# Redesigning a minibinder for a fungal hydrophobic surface binding protein

The starting design was a helical minibinder of 78 residues, and its target was a hydrophobic surface binding protein from Helotiales. All structures and outcomes here are model predictions, not experimental results.

Target sequence: MVAIKNIFCFITAVTAATIYQRTPATILTDITTIDTNVNALTKAVDNYNGGFFDLLTVSSAESTLETSIKNAATDTANTSPLSSADSTNILNAINHLIPDIQQALDALVAKKTTFANAGVASTVEGDLANLKKETDTFGKNLLAISSSDVEPKLSATLSTIDNDFTNAEAAF

Starting binder: SNPLIRQLRNDLYAIRDEEGLTDEEVEYIVSESERAVDEIEEEDDDDDDDAERFFRILKKVEETVERLIKEFKEEKAQ

This is the structural model for those sequences.
């Protein structure tokens, strides 16, 4: 009986430690979720013509995307330093995001006048600033755990994304 | 007038017949939505993230609109 109780305590402690410690697979899943949410934002913005119901869809898509980036940043902050192989996998996943992020930012900029006519241009500018801030936090956390051989490439990829956000912000 | 409330009114009239709403029901939804916005603006005068505050307003209006349309439909189905 005592050995069984100690085994359960040990199993619970191991399970709890596993739950609180993230893996590279968690980060890859987070990046996939971000990509899904980026594409949902693009779709919502492409469909936006100034109406209230369309604005709800855009705002919900932005909030969902922002949350997924925050979750990725948190999971990355709780992940041990990555192997070269895991760092490369994450770099490749981030590279797949780039065209989708640019498409979403381009969609937002293309709708600037429509947002302005609806009285929400400053709200959209605030959304861009928040998305950029959370993306920068996620990127900082990724660089902190990336392998030394991947770090320069990851840094360049993240700078491309940051510049895309800066250009979109400047358009507003 | 408030552009958000104006856009809501226009959209509700555009779907009025499909949703089975009368003009009086549309204007009631608009009025209750406007009150919900006023309550949020009175409770939160924090000047941090205007975009987050605006999102809360949009979600509250969505909840109000969905609730009232459902209630009107349930009344007619009885």
């Amino acid at each position: 009986m005592v050995a069984i109780k100690n085994i359960f305590c040990f199993i619970t402690a191991v399970t709890a430690a596993t739950i609180y410690q993230r893996t590279p697979a968690t980060i890859l899943t987070d990046i996939t979720t971000i990509d899904t949410n980026v594409n949902a934002l693009t779709k919502a913005v492409d469909n936006y013509n100034g109406g209230f119901f369309d604005l709800l869809t855009v705002s919900s898509a932005e909030s969902t995307l922002e949350t997924s980036i925050k979750n990725a940043a948190t999971d990355t902050a709780n992940t041990s330093p990555l192997s070269s192989a895991d760092s490369t996998n994450i770099l490749n996943a981030i590279n797949h995001l780039i065209p989708d992020i640019q498409q979403a930012l381009d969609a937002l900029v293309a709708k600037k006048t429509t947002f302005a006519n609806a009285g929400v241009a400053s709200t959209v500018e605030g959304d861009l600033a928040n998305l950029k801030k959370e993306t920068d936090t996620f990127g900082k956390n990724l660089l902190a755990i990336s392998s030394s051989d991947v770090e320069p490439k990851l840094s360049a990829t993240l700078s491309t994304i940051d510049n895309d956000f800066t250009n979109a912000e400047a358009a507003f | 007038s408030n552009p958000l409330i104006r856009q809501l009114r226009n959209d509700l009239y555009a779907i009025r017949d499909e949703e089975g709403l009368t003009d009086e029901e549309v204007e009631y939804i608009v009025s209750e939505s406007e009150r919900a916005v006023d309550e949020i603006e009175e409770e939160d005068d924090d000047d941090d993230d205007d975009a987050e505050r605006f999102f809360r307003i949009l979600k509250k209006v969505e909840e109000t609109v969905e609730r009232l349309i459902k209630e009107f439909k349930e009344e007619k189905a009885q």

The binder lay with its first and third helices against the target. Its L4, Q7, L8, L58 and V61 gathered around the target's F52, while its D11 and I15 met the neighboring F53. To one side, binder P3 rested on target A118. Helix 3 also covered the target's L55, L56, S59, S63, V120 and T123.

## 1. A51S

The binder's A51, on helix 3, only grazed target T123 and D127. What serine did to predicted binding was essentially nothing, so the starting design remained the baseline. The new hydroxyl hydrogen-bonded to target D127, but binder Q7 lost its packing against target A118, which may have offset the gain.

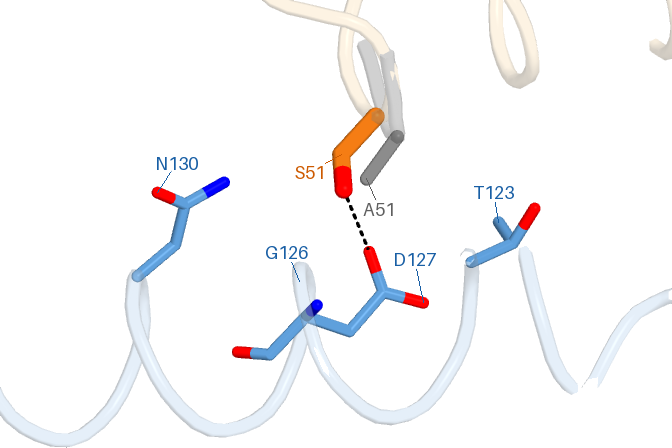
A51S near target T123, D127 and N130, with the old side chain in gray, the new one in orange and target residues in blue. Only one of the repeated predictions is pictured each time, with dashes for its possible hydrogen bonds; the text goes by what most predictions agree on, which may be fewer bonds.

## 2. D11M

On helix 1, the binder's D11 lay against target G51 and F53 and hydrogen-bonded to the backbone of F52 and F53. Methionine here was predicted to be highly detrimental to binding, and no reliable placement on the target emerged. Its side chain cannot match a carboxylate as a partner for backbone NH groups, so the change probably removed an anchor.

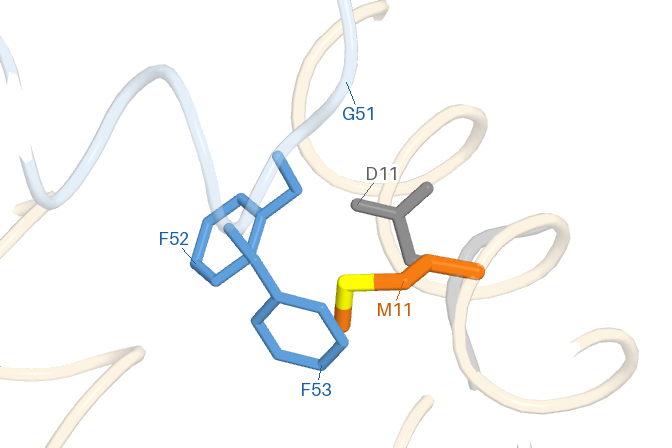
D11M overlaid on the baseline pose, beside target G51, F52 and F53.

## 3. D11H/D49S/F55E

Along with D11, this variant changed the binder's loop residue D49, which brushed target N130, and its F55, which covered target S59 and S63. The predicted call: far worse, with no trustworthy bound structure. Losing aspartate 11 is a plausible cause, although the three effects cannot be separated.

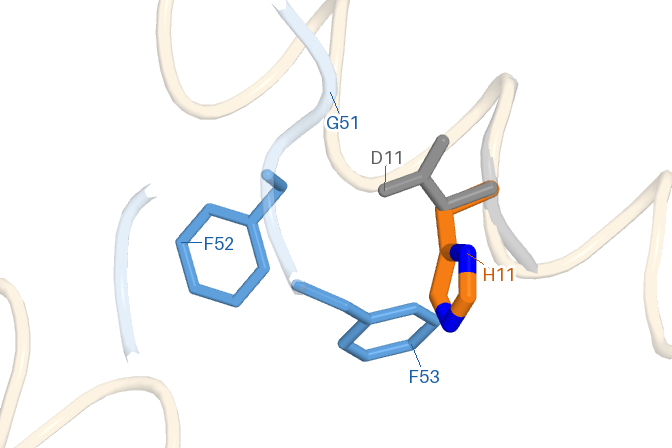
D11H superimposed on the baseline pose, with target G51, F52 and F53.

## 4. Q7R

The binder's Q7, on helix 1, touched target F52 and A118 and hydrogen-bonded to the A118 backbone. Think of Q7R as a large downgrade to predicted binding. How the variant would sit was uncertain, so contacts offer no explanation, but a long, charged arginine may fit poorly between those target residues.

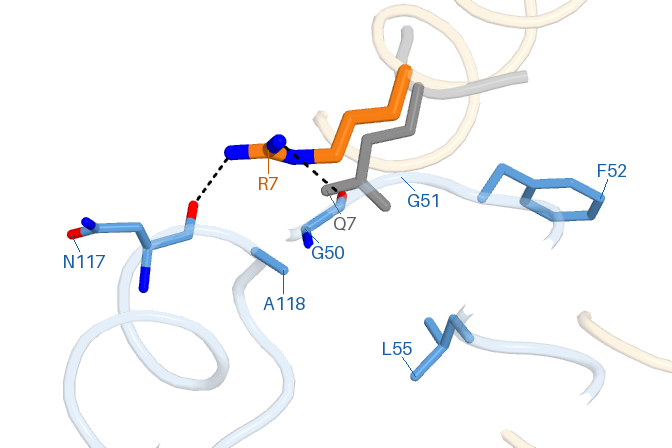
Q7R among target G50, G51, F52, L55, N117 and A118.

## 5. V61G

The binder's V61 reached from helix 3 to the ring of target F52. Changing it to glycine reduced predicted binding. Position 61 now hardly met the ring. Binder L8 and V65 picked up target F53 as I15 let go of it, and binder Q7 lost its packing on target A118. Glycine likely left F52 less well covered, and its flexibility may also have weakened the helix.

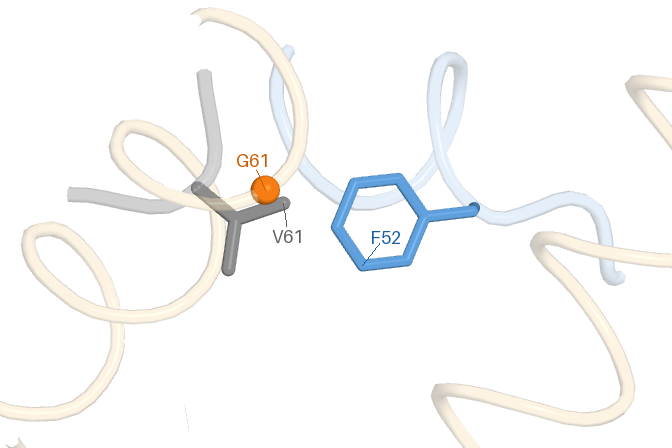
V61G next to target F52.

## 6. Q7I/L8R/V65W

Binder Q7 and L8 both bordered target F52, while V65, on helix 3, had no consistent partner. Together, these changes were predicted to harm binding severely, and the binder found no convincing position. A charge beside an aromatic ring, a lost hydrogen bond or tryptophan's bulk could each have contributed.

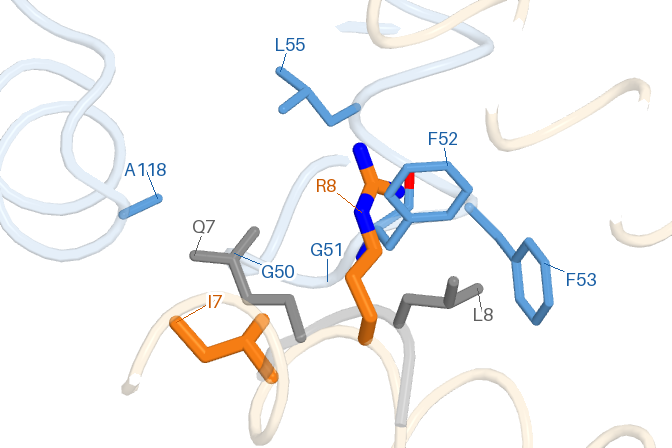
Q7I and L8R laid over the baseline pose, near target G50, F52, F53 and A118.

## 7. F54L

On helix 3, the binder's F54 sat against target L55, V120 and T123. The computed verdict on leucine: better, making this the new baseline.

Leucine kept V120 and T123 but gave up target L55. Elsewhere, binder L8 gained target F53, and binder F55 and K59 gained target L56, while binder Q7 and I15 lost their packing on A118 and F53, respectively. A smaller hydrophobic side chain may have let helix 3 settle more comfortably.

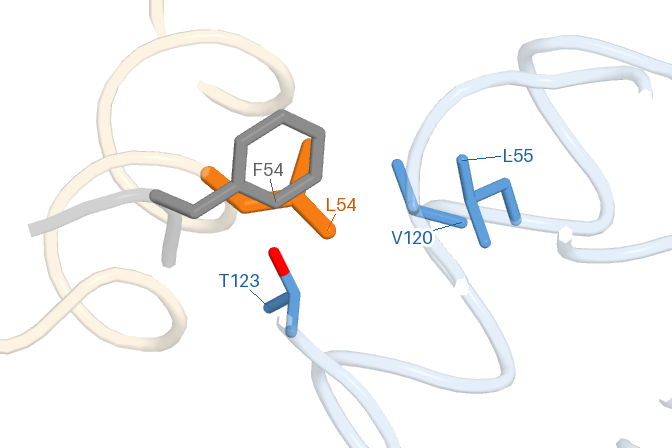
F54L with target L55, V120 and T123.

## 8. D23T

The binder's D23, on helix 2, made no lasting contact with the target. Threonine amounted to a neutral change for predicted binding and was not kept. It found no partner either, probably because this position lies away from the interface.

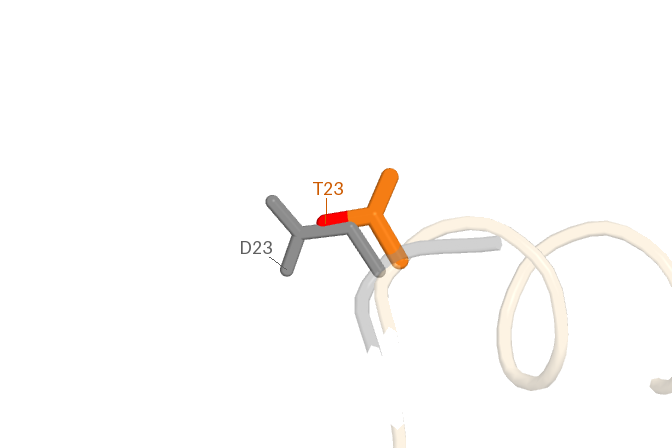
D23T, with no target residue near enough to show.

## 9. D49K/L54K/L58V

In the baseline, binder D49 hydrogen-bonded to target N130, binder L54 met target V120 and T123, and binder L58 nestled among target F52, L55 and L56. The variant sharply reduced predicted binding and left the complex poorly defined. Putting lysine on a largely nonpolar patch is one likely cost, though the loop's reversed charge and the shorter valine may also have mattered.

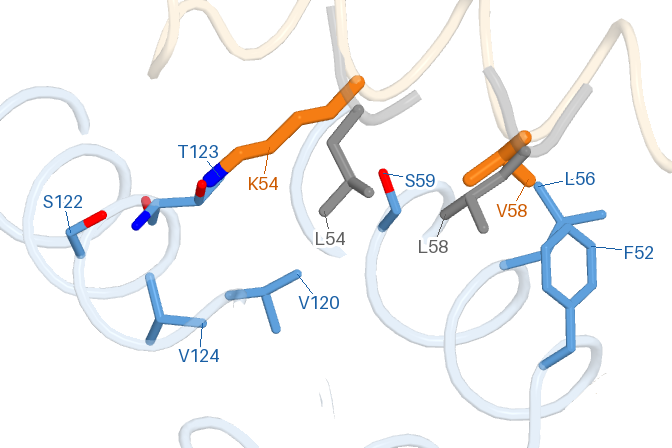
L58V and L54K overlaid on the baseline pose, facing target F52, L56, V120 and T123.

## 10. E62F

The binder's E62, on helix 3, leaned on target L56. Phenylalanine was predicted to be detrimental to binding. The ring reached both F53 and L56 of the target, while binder K59 lost its hold on L56. These contacts do not readily explain the decline, though a rigid ring may suit this spot less than a flexible, polar side chain.

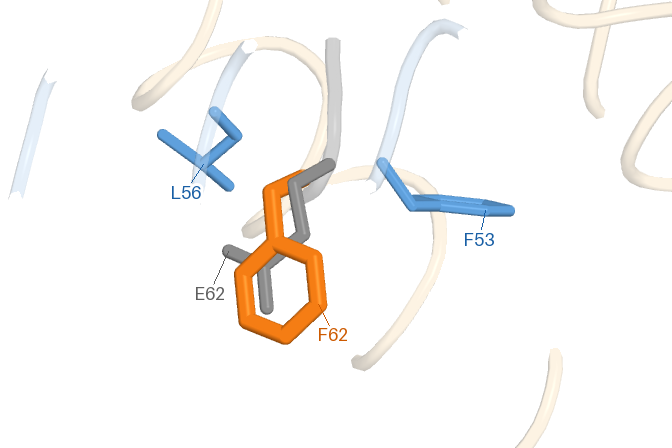
E62F beside target F53 and L56.

## 11. R6F

On helix 1, the binder's R6 made only glancing contact with target N117. The predicted call: no real difference, and the baseline stood. Phenylalanine made no persistent contact, suggesting that little had been gained or lost.

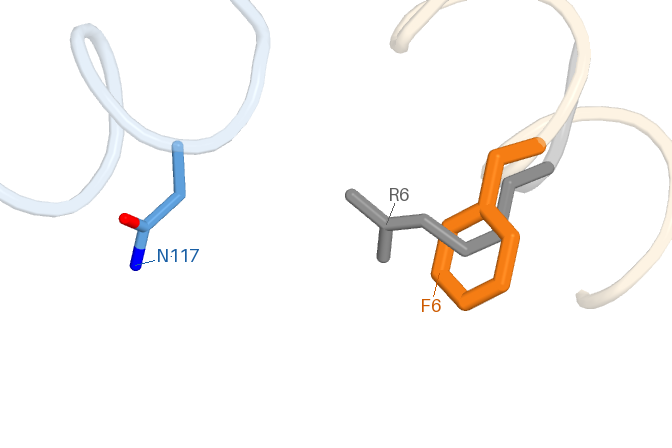
R6F near target N117.

## 12. A51S

The serine change returned, now alongside F54L, where binder A51 lightly touched target S59, T123 and D127. It was an upgrade to predicted binding and joined the baseline.

Serine hydrogen-bonded to the target's E62 and D127. The binder's own E62 gained contact with target F53, and its K59 left target L56. In the first variant, serine had bonded only to D127, so F54L may have positioned it to reach both carboxylates. The value of a change can depend on its neighbors.

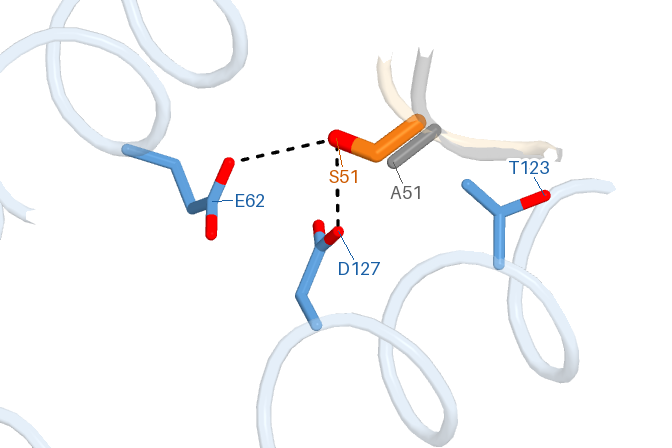
A51S with target E62, T123 and D127.

## 13. P3V/D49T/L54I

Binder P3 rested on target A118, D49 bonded to target N130, and L54 lay against target V120 and T123. Changing all three lowered predicted binding. Valine kept A118, but threonine lost the hydrogen bond and isoleucine lost V120, while several other contacts shifted. Either loss could be responsible. Isoleucine branches closer to the backbone than leucine, so the two need not fill the same space.

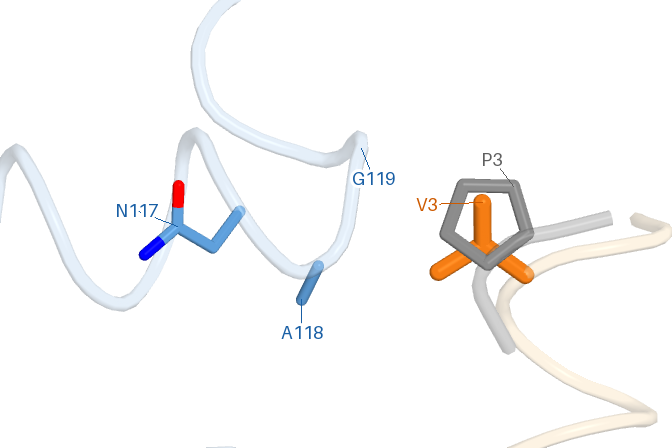
P3V near target N117, A118 and G119.

## 14. S51K

The binder's S51 hydrogen-bonded to the target's acidic E62 and D127. Lysine was predicted to be very damaging to binding. It nevertheless formed salt bridges with target E62 and E66 and touched D127, while the binder's E62 lost target F53. The site may favor a small residue, with the salt bridges failing to repay the cost of fitting lysine in and stripping away its water.

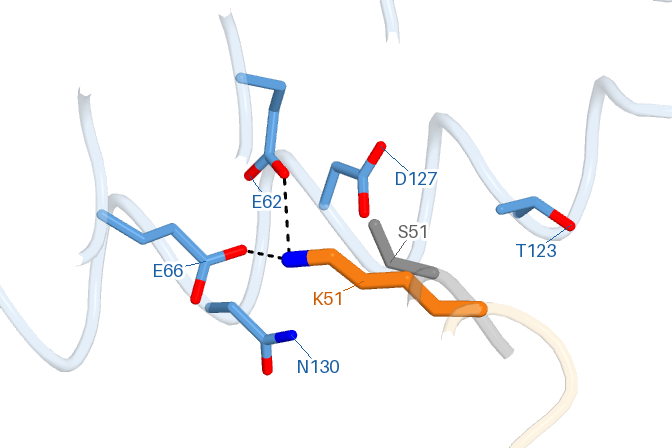
S51K among target E62, E66, T123, D127 and N130.

## 15. P3I/D11G/E62K

Binder P3 touched target A118, D11 held the backbone of target F52 and F53, and binder E62 lay across target F53 and L56. The computed verdict: much worse, with no dependable docking arrangement. No single change can be blamed, but the result matched those of the earlier variants lacking D11.

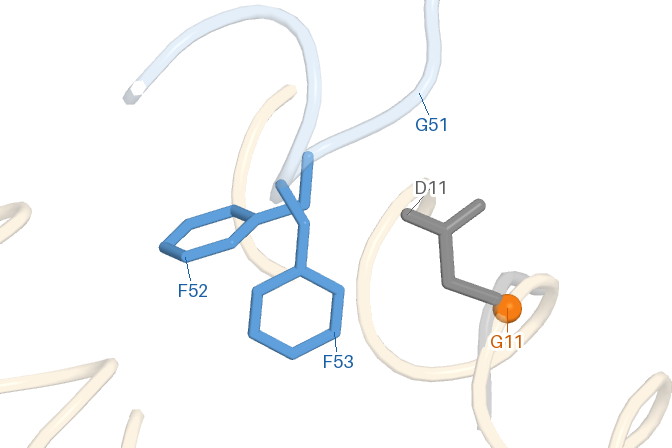
D11G placed on the baseline pose, beside target G51, F52 and F53.

## 16. R6V/L58V/E62D

By now, binder R6 hydrogen-bonded to the backbone of target N117. Binder L58 contacted target F52, L55 and L56, and binder E62 met target F53 and L56. Shortening all three was a major downgrade to predicted binding.

V6 lost the hydrogen bond, D62 lost F53, and binder F55 slipped off target L56. V58 kept the same partners, though perhaps less snugly. Reduced reach at several positions may have added up.

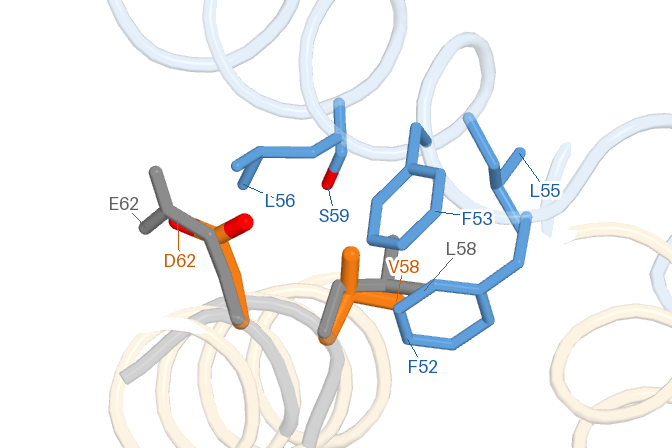
L58V and E62D facing target F52, F53, L55, L56 and S59.

## 17. Q7N/D44R/F55L

In this baseline, binder Q7 touched target G50 and F52, the loop residue D44 had no regular partner, and binder F55 covered target L56, S59 and S60. The variant improved predicted binding, and all three changes were carried forward.

N7 hydrogen-bonded to the backbone of target G50, the binder's new L55 retained S59 and S60, and R44 stayed unengaged. Binder D50 lost contact with target T123. The new backbone bond and a more compact residue over the serines are plausible benefits, but no change was tested alone.

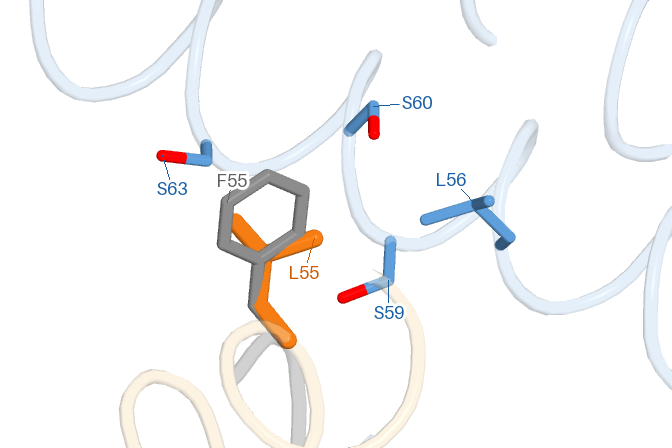
F55L with target L56, S59, S60 and S63.

## 18. L4I

The binder's L4, early in helix 1, pressed against target F52. Isoleucine was predicted to be about neutral for binding and was not adopted. It still met F52, which may have been enough, although binder L8, E62 and V65 all lost contact with target F53.

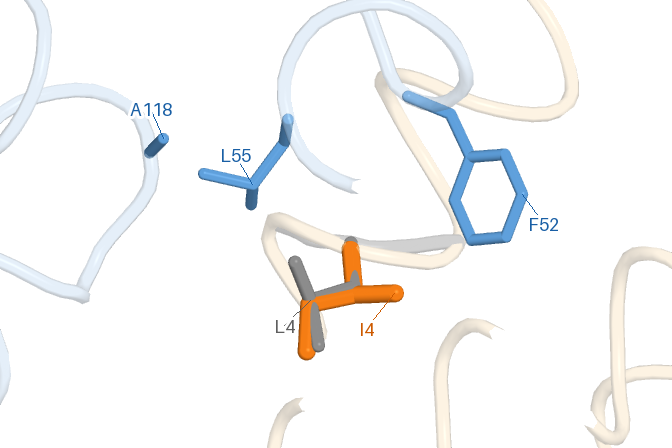
L4I near target F52, L55 and A118.

## The resulting design

The best design was variant 17, which carried Q7N/D44R/A51S/F54L/F55L relative to the start. It was predicted to bind far better than the starting design, and its interface was modelled with confidence.

Final binder: SNPLIRNLRNDLYAIRDEEGLTDEEVEYIVSESERAVDEIEEERDDDDDDSERLLRILKKVEETVERLIKEFKEEKAQ

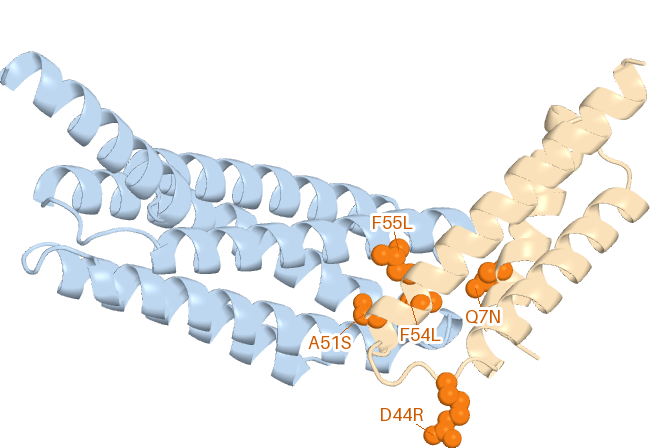
The final complex, with the target in pale blue, the binder in pale orange and side chains that differ from the start as orange spheres.

## What this target wants from a binder

The predictions favor a hydrophobic cradle for the target's F52 and F53, built from binder L4, L8, L58, V61 and V65, with isoleucine tolerated at position 4. Beside it, they prefer leucine to phenylalanine at binder position 54, over target V120, and glutamate to phenylalanine at position 62, over target L56.

They also favor short polar side chains that make well-placed hydrogen bonds. Binder D11 holds the backbone of target F52 and F53, and every variant without it fared far worse. Binder S51 pairs with target D127 and helped once L54 was present. Binder N7, bonded to target G50, and binder L55, over target S59 and S60, have support only as part of a combined change. Binder R6 and D49 add bonds to target N117 and N130, though their individual value is unclear.

The predictions argue against replacing binder D11, putting glycine at position 61, or placing long, positively charged residues at positions 7 and 51. On this surface, fit appeared to matter more than an extra ring or salt bridge.